# Mutating a nanobody against D,D-heptose 1,7-bisphosphate phosphatase

The starting design is a 119-residue nanobody that has no well-defined predicted position on its target, the bacterial enzyme D,D-heptose 1,7-bisphosphate phosphatase. All structures and outcomes here are computed rather than measured, so real binding may differ.

Target sequence: MLPEKRRELVLPTHSSEKKLCVAFFDADNTLRETHSKKRSPHGRHDVLIYRHATDKLRAMSEAGWLLAIVSNQAGISLGYISEAEVEDAMQETLSQFAACGAIFGYYDFAEKYDENRKPGTEMAWRLERKLHQVKRKIDWQQSIMVGDAAWKKGNDLRPDGAPGDDHSDSDRLFAENIALKHPGFAFFHPRDFFGRQIS

Starting nanobody: QVQLQESGGGLVQAGGSLRLSCAASERISSFLSVGWYRQAPGKEREFVAWIKSDGDTDYADSVKGRFTISRDNAKNTVYLQMNSLKPEDTAVYYCAAFSRTRLGIEFYWGQGTQVTVSS

Residues are numbered sequentially along each chain, without an antibody numbering scheme, and CDR1, CDR2 and CDR3 are the nanobody's binding loops. Every mutation is in the nanobody, and each mutant is compared with the parent, the best design up to that point.

1. What does R100->E do in CDR3? Predicted affinity falls. The mutation swaps a positive charge for a negative one, but neither version settles reliably on the target, so no contacts can explain the drop. The starting design remains the parent.

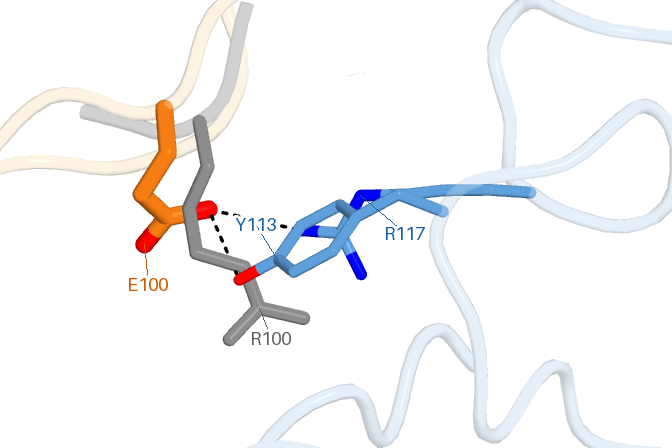
R100->E near target Y113 and R117, with the old binder laid onto the new pose, the old side chain in gray, the new one in orange and target residues in blue. Throughout, dashed lines are the polar contacts of just the one model drawn; the description keeps to bonds found in a majority of the models.

2. How does F98->M, in the same loop, fare? It is predicted to boost binding greatly. The nanobody now takes up a definite position, with its M98 against target W65. A flexible methionine may fit beside that tryptophan where a rigid phenyl ring cannot. This mutant becomes the parent.

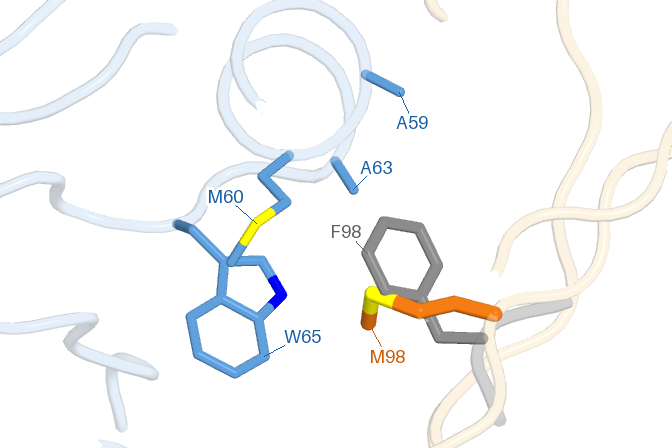
F98->M with target A59, M60, A63 and W65.

3. What happens when D58->N in CDR2 is paired with F107->I in CDR3? Predicted affinity rises sharply. Binder residue 58 loses its charge and still rests on target H14. F107 lay against target A59 and M60, whereas the smaller I107 only grazes K56 and A59, and binder M98 now reaches target M60 and A63. Removing the ring may let the methionine settle in, though this pair cannot show which mutation matters more. Both are carried forward.

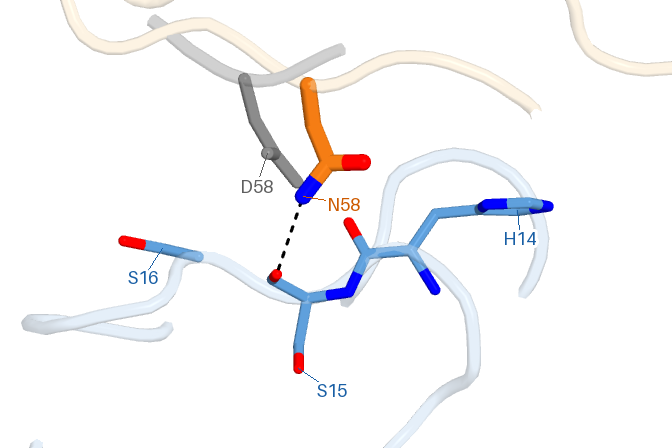
D58->N with target H14, S15 and S16.

4. What is the effect of L103->D in CDR3? It is predicted to weaken binding. The leucine leans on target D192, while the aspartate only skims F188, D192 and F193, plausibly because the two acids repel. Binder I105 gains contact with target M60, but binder R100 loses its hold on target F188 and the S143 backbone. L103 stays.

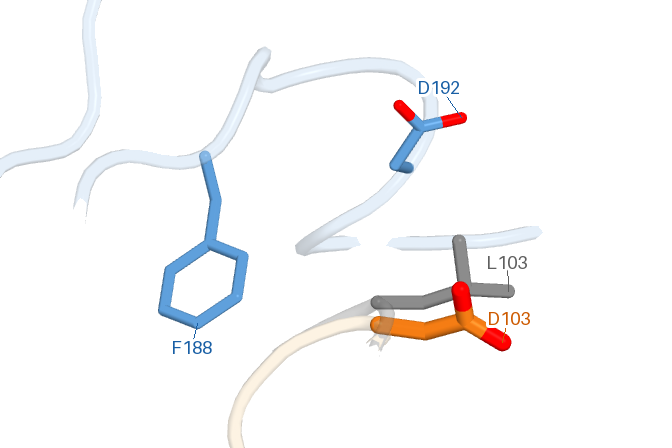
L103->D beside target F188 and D192.

5. What about N58->S in CDR2 together with I105->R in CDR3? Predicted affinity falls steeply, and the nanobody can no longer be placed with confidence. In the parent, N58 touches target H14, and I105 nestles against target W65 and F193 while its backbone hydrogen bonds to K56. Burying a charge among those aromatic rings is probably costly, although the serine may contribute. Neither is kept.

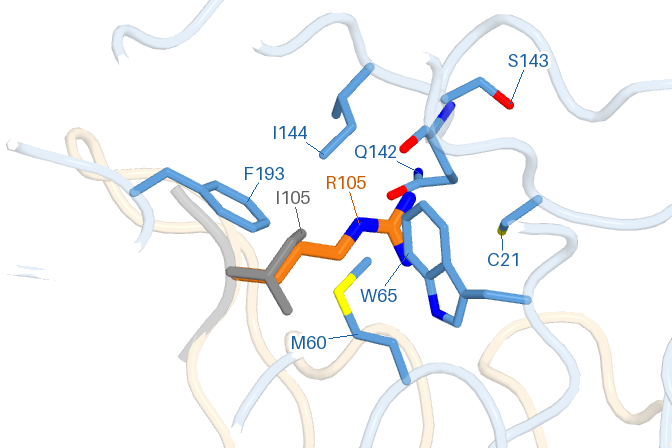
I105->R, with the mutant laid onto the parent's pose, among target residues including M60, W65, I144 and F193.

6. Does G104->M in CDR3 make a difference? It is predicted to diminish binding greatly. The glycine makes faint contact with target F188 and F193. Methionine presses against F193, and binder R45 gains a salt bridge to target E62, so the contacts do not explain the loss. The loop may need a backbone shape or a close approach that glycine allows, and G104 is retained.

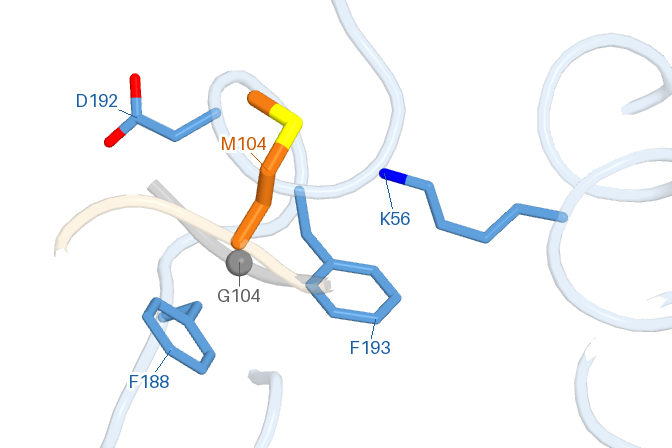
G104->M with target K56, F188, D192 and F193.

7. How does the design respond to W50->T in CDR2? Predicted affinity falls. The tryptophan lies against target A63, which the shorter threonine hardly reaches. Binder R100 also loses its hydrogen bond to the target S143 backbone, while binder R45 pairs with target E62. The lost packing may go without enough compensation here. The parent stands.

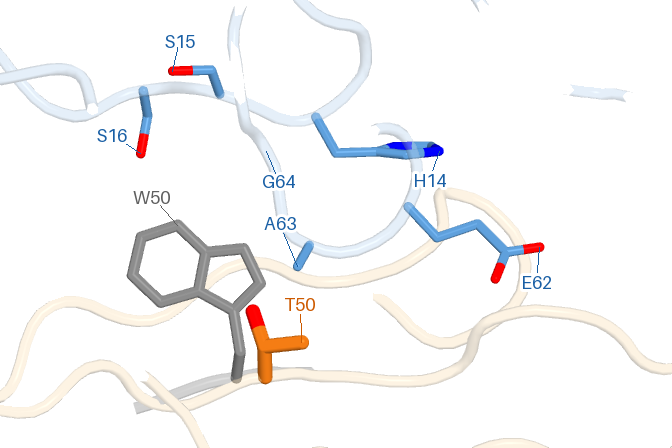
W50->T with target H14 to S16 and E62 to A63 and G64.

8. And if W50->D is combined with Y59->T, also in CDR2? Predicted affinity is about unchanged. Aspartate also falls nearly out of reach of target A63, and binder residues 58 and 59 give up their contact with target H14. In exchange, binder L32 meets target W65, binder K52 hydrogen bonds to the A63 backbone, and binder R45 bridges to target E62. These gains may offset the missing ring, but the parent is not replaced.

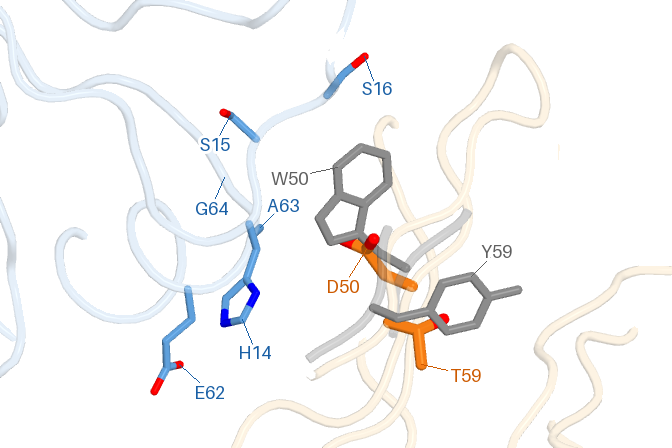
W50->D and Y59->T with target H14 to S16 and E62 to G64.

9. What comes of R102->K with I105->F in CDR3? The pair is predicted to weaken binding. Either side chain at 102 only brushes target F188. F105 keeps the isoleucine's contacts and adds target M60 and F188, and other contacts form elsewhere, but binder L103 comes away from target D192. The larger ring may displace the loop, though its effect cannot be separated from the lysine's. Both are dropped.

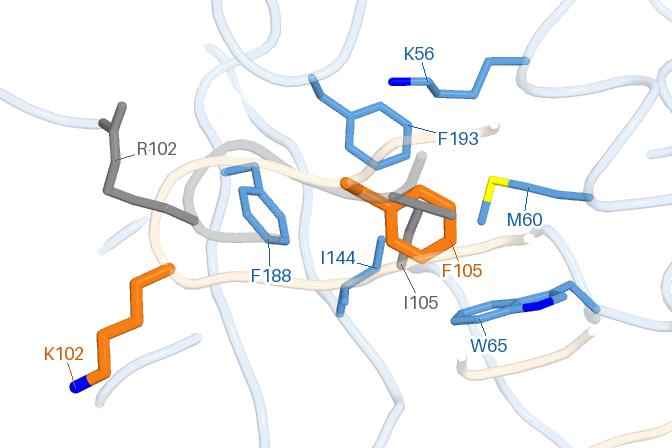
I105->F and R102->K with target K56, M60, W65, I144, F188 and F193.

10. What does K52->R change in CDR2? It is predicted to strengthen binding. The lysine scarcely meets target K19, whereas arginine hydrogen bonds to the K19 backbone and forms a salt bridge with target D139. Its longer reach and branched, charged tip probably let it engage both at once. Binder R45 also pairs with target E62, and binder I107 settles against target K56. This is the new parent.

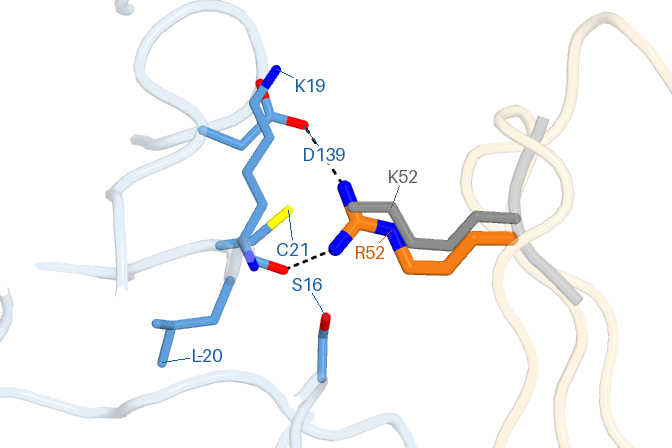
K52->R with target S16, K19, L20, C21 and D139.

11. How does R100->L in CDR3 compare? Predicted affinity falls. In this parent, R100 hydrogen bonds to the backbone of target Q141, Q142 and G184. Leucine cannot make such bonds and lies against target F188 instead. Binder R52 also trades target K19 and D139 for the A63 backbone. Hydrophobic contact appears a poor substitute for these polar links, and R100 remains.

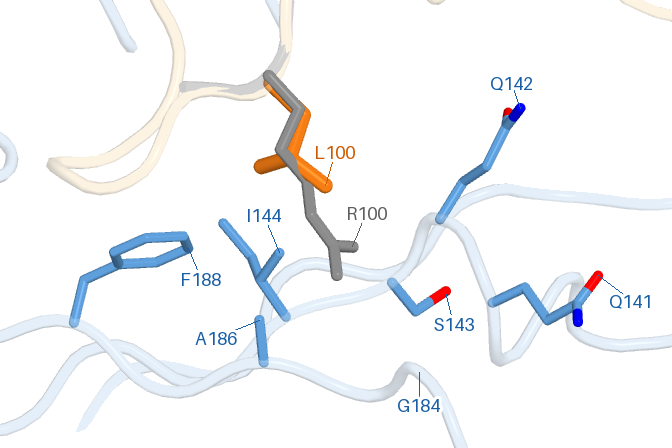
R100->L among target residues including Q141, Q142, G184 and F188.

12. What follows from W50->T in CDR2 plus E106->D in CDR3? Together they are predicted to diminish binding. The parent's W50 hydrogen bonds to the target H14 backbone and rests on S16 and A63, while threonine keeps only a light touch on A63. E106 forms a salt bridge with target K56, which aspartate seems too short to maintain. Binder N58 and M98 also lose contacts, though binder S53 gains a bond to target Q142. Either mutation could contribute, and neither is adopted.

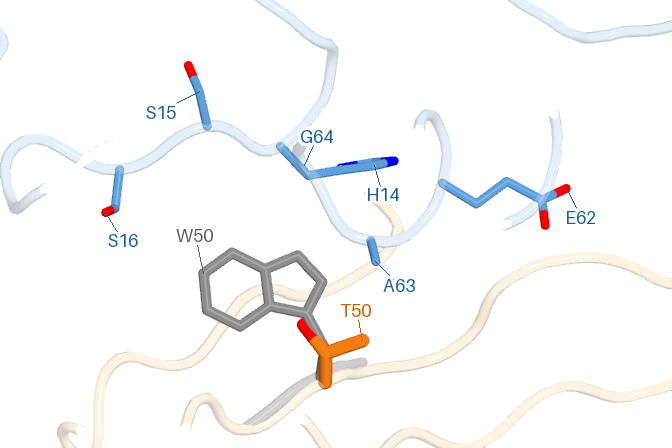
W50->T beside target H14, S15, S16, E62, A63 and G64.

13. What if N58->D restores the starting residue in CDR2? Predicted affinity falls. Both side chains sit against target H14, but the asparagine's hydrogen bond to the target S15 backbone gives way to bonds from D58 and the binder Y59 backbone to H14. An amide can donate a hydrogen bond where a carboxylate cannot, which may suit this spot. N58 stays, and the result suggests it helped in mutant 3.

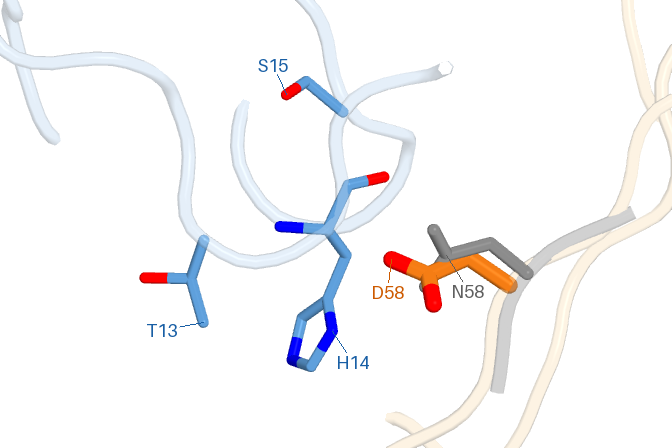
N58->D with target T13, H14 and S15.

14. How does D56->L in CDR2 fare alongside R100->L? This mutant is predicted to weaken binding severely. L100 again exchanges backbone hydrogen bonds for contact with target F188, and L56 cannot keep the aspartate's bond to target S16. Binder W50, N58 and L103 lose contacts too. Since R100->L alone costs less in the same parent, D56->L probably adds to the damage. The parent is unchanged.

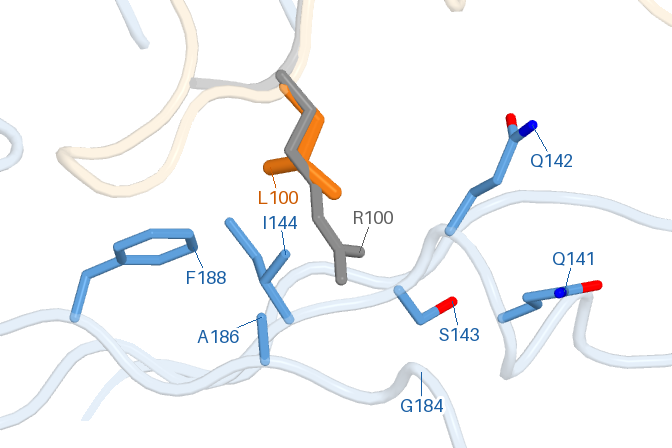
R100->L with target Q141 to I144, G184, A186 and F188.

15. What do S33->I in CDR1 and R102->M in CDR3 do together? Predicted affinity falls. Isoleucine sits against target A63, which serine only skims, and residue 102 stays at the fringe of target F188. Binder W50 gains packing with target H14, but binder R52 loses its bond to the target K19 backbone. Added bulk at 33 or lost charge at 102 could be responsible. Both are set aside.

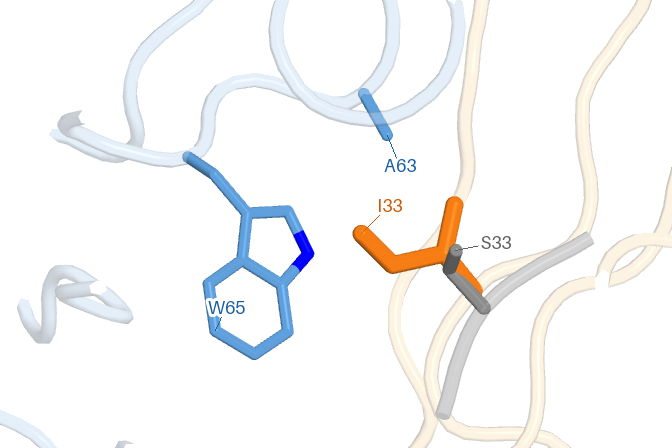
S33->I with target A63 and W65.

16. What about S33->F alone? It is predicted to diminish binding. The ring makes fuller contact with target A63 than serine does and nothing else changes, so the contacts offer no clear cause. With the previous mutant, this hints that the position has little room for bulk. S33 is kept.

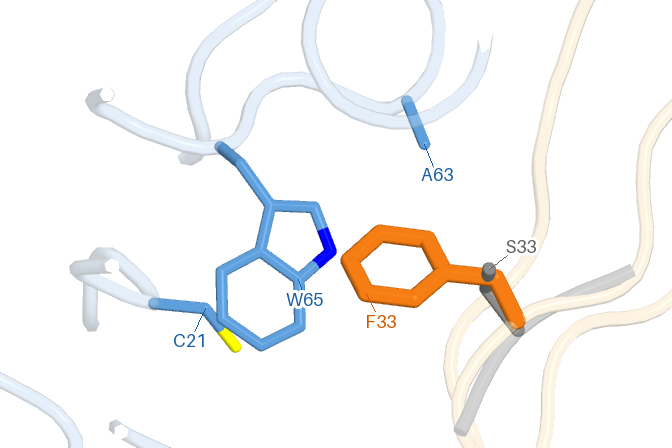
S33->F with target C21, A63 and W65.

17. What is the result of R52->M in CDR2 with L103->M in CDR3? Predicted affinity falls. M52 rests on target A63, giving up the arginine's links to K19 and D139, while M103 touches target D192 as leucine did. Binder W50, N58 and I107 lose contacts, and binder F47 gains one with target E62. Losing the arginine is the likelier cause, though neither mutation is tested alone. The parent holds.

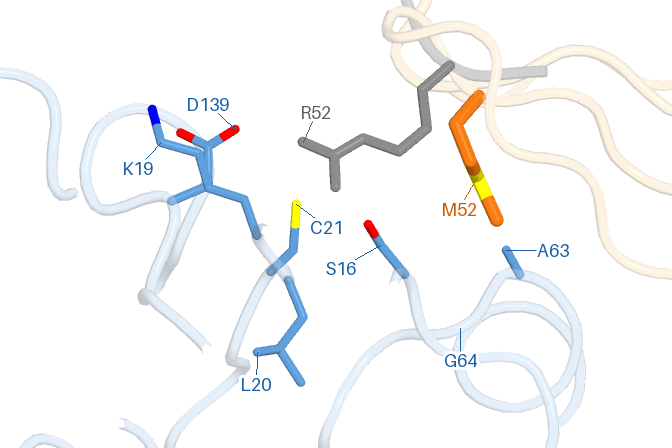
R52->M among target residues including K19, A63 and D139.

The best design of the series is mutant 10, which carries K52->R, D58->N, F98->M and F107->I. Its predicted affinity is far above that of the start, and its interface is modelled with confidence.

Final nanobody: QVQLQESGGGLVQAGGSLRLSCAASERISSFLSVGWYRQAPGKEREFVAWIRSDGDTNYADSVKGRFTISRDNAKNTVYLQMNSLKPEDTAVYYCAAMSRTRLGIEIYWGQGTQVTVSS

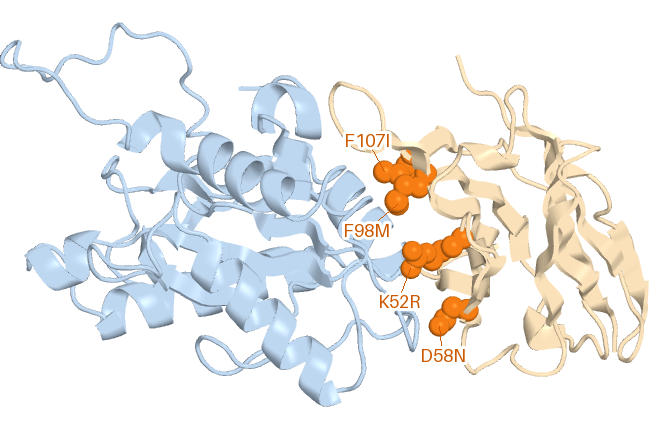
The whole final complex, with the target in pale blue, the binder in pale orange and the side chains that differ from the start as orange spheres.

Against this target, the predictions favor medium-sized, nonaromatic hydrophobic side chains in CDR3. Binder M98 lies on target M60, A63 and W65, binder I105 on target W65 and F193, and binder I107 on target K56 and A59. Designs with phenylalanine at these positions fare worse, although only position 98 is tested alone.

Around that patch, they favor polar groups that reach the target's backbone and charges. Binder R52 engages target K19 and D139, binder R100 the backbone of target Q141, Q142 and G184, and binder W50, D56 and N58 the target stretch from H14 to S16. Binder E106 pairs with target K56, while E44 and R45 in the nanobody framework, neither of them varied, pair with target R58 and E62.

The predictions disfavor an acid facing target D192, leucine in place of binder R100, bulk at binder positions 33 and 104, and probably a charge at 105. Several mutants gain contacts yet lose predicted affinity, so the favored side chain is one that fits the available space and preserves the polar links around it.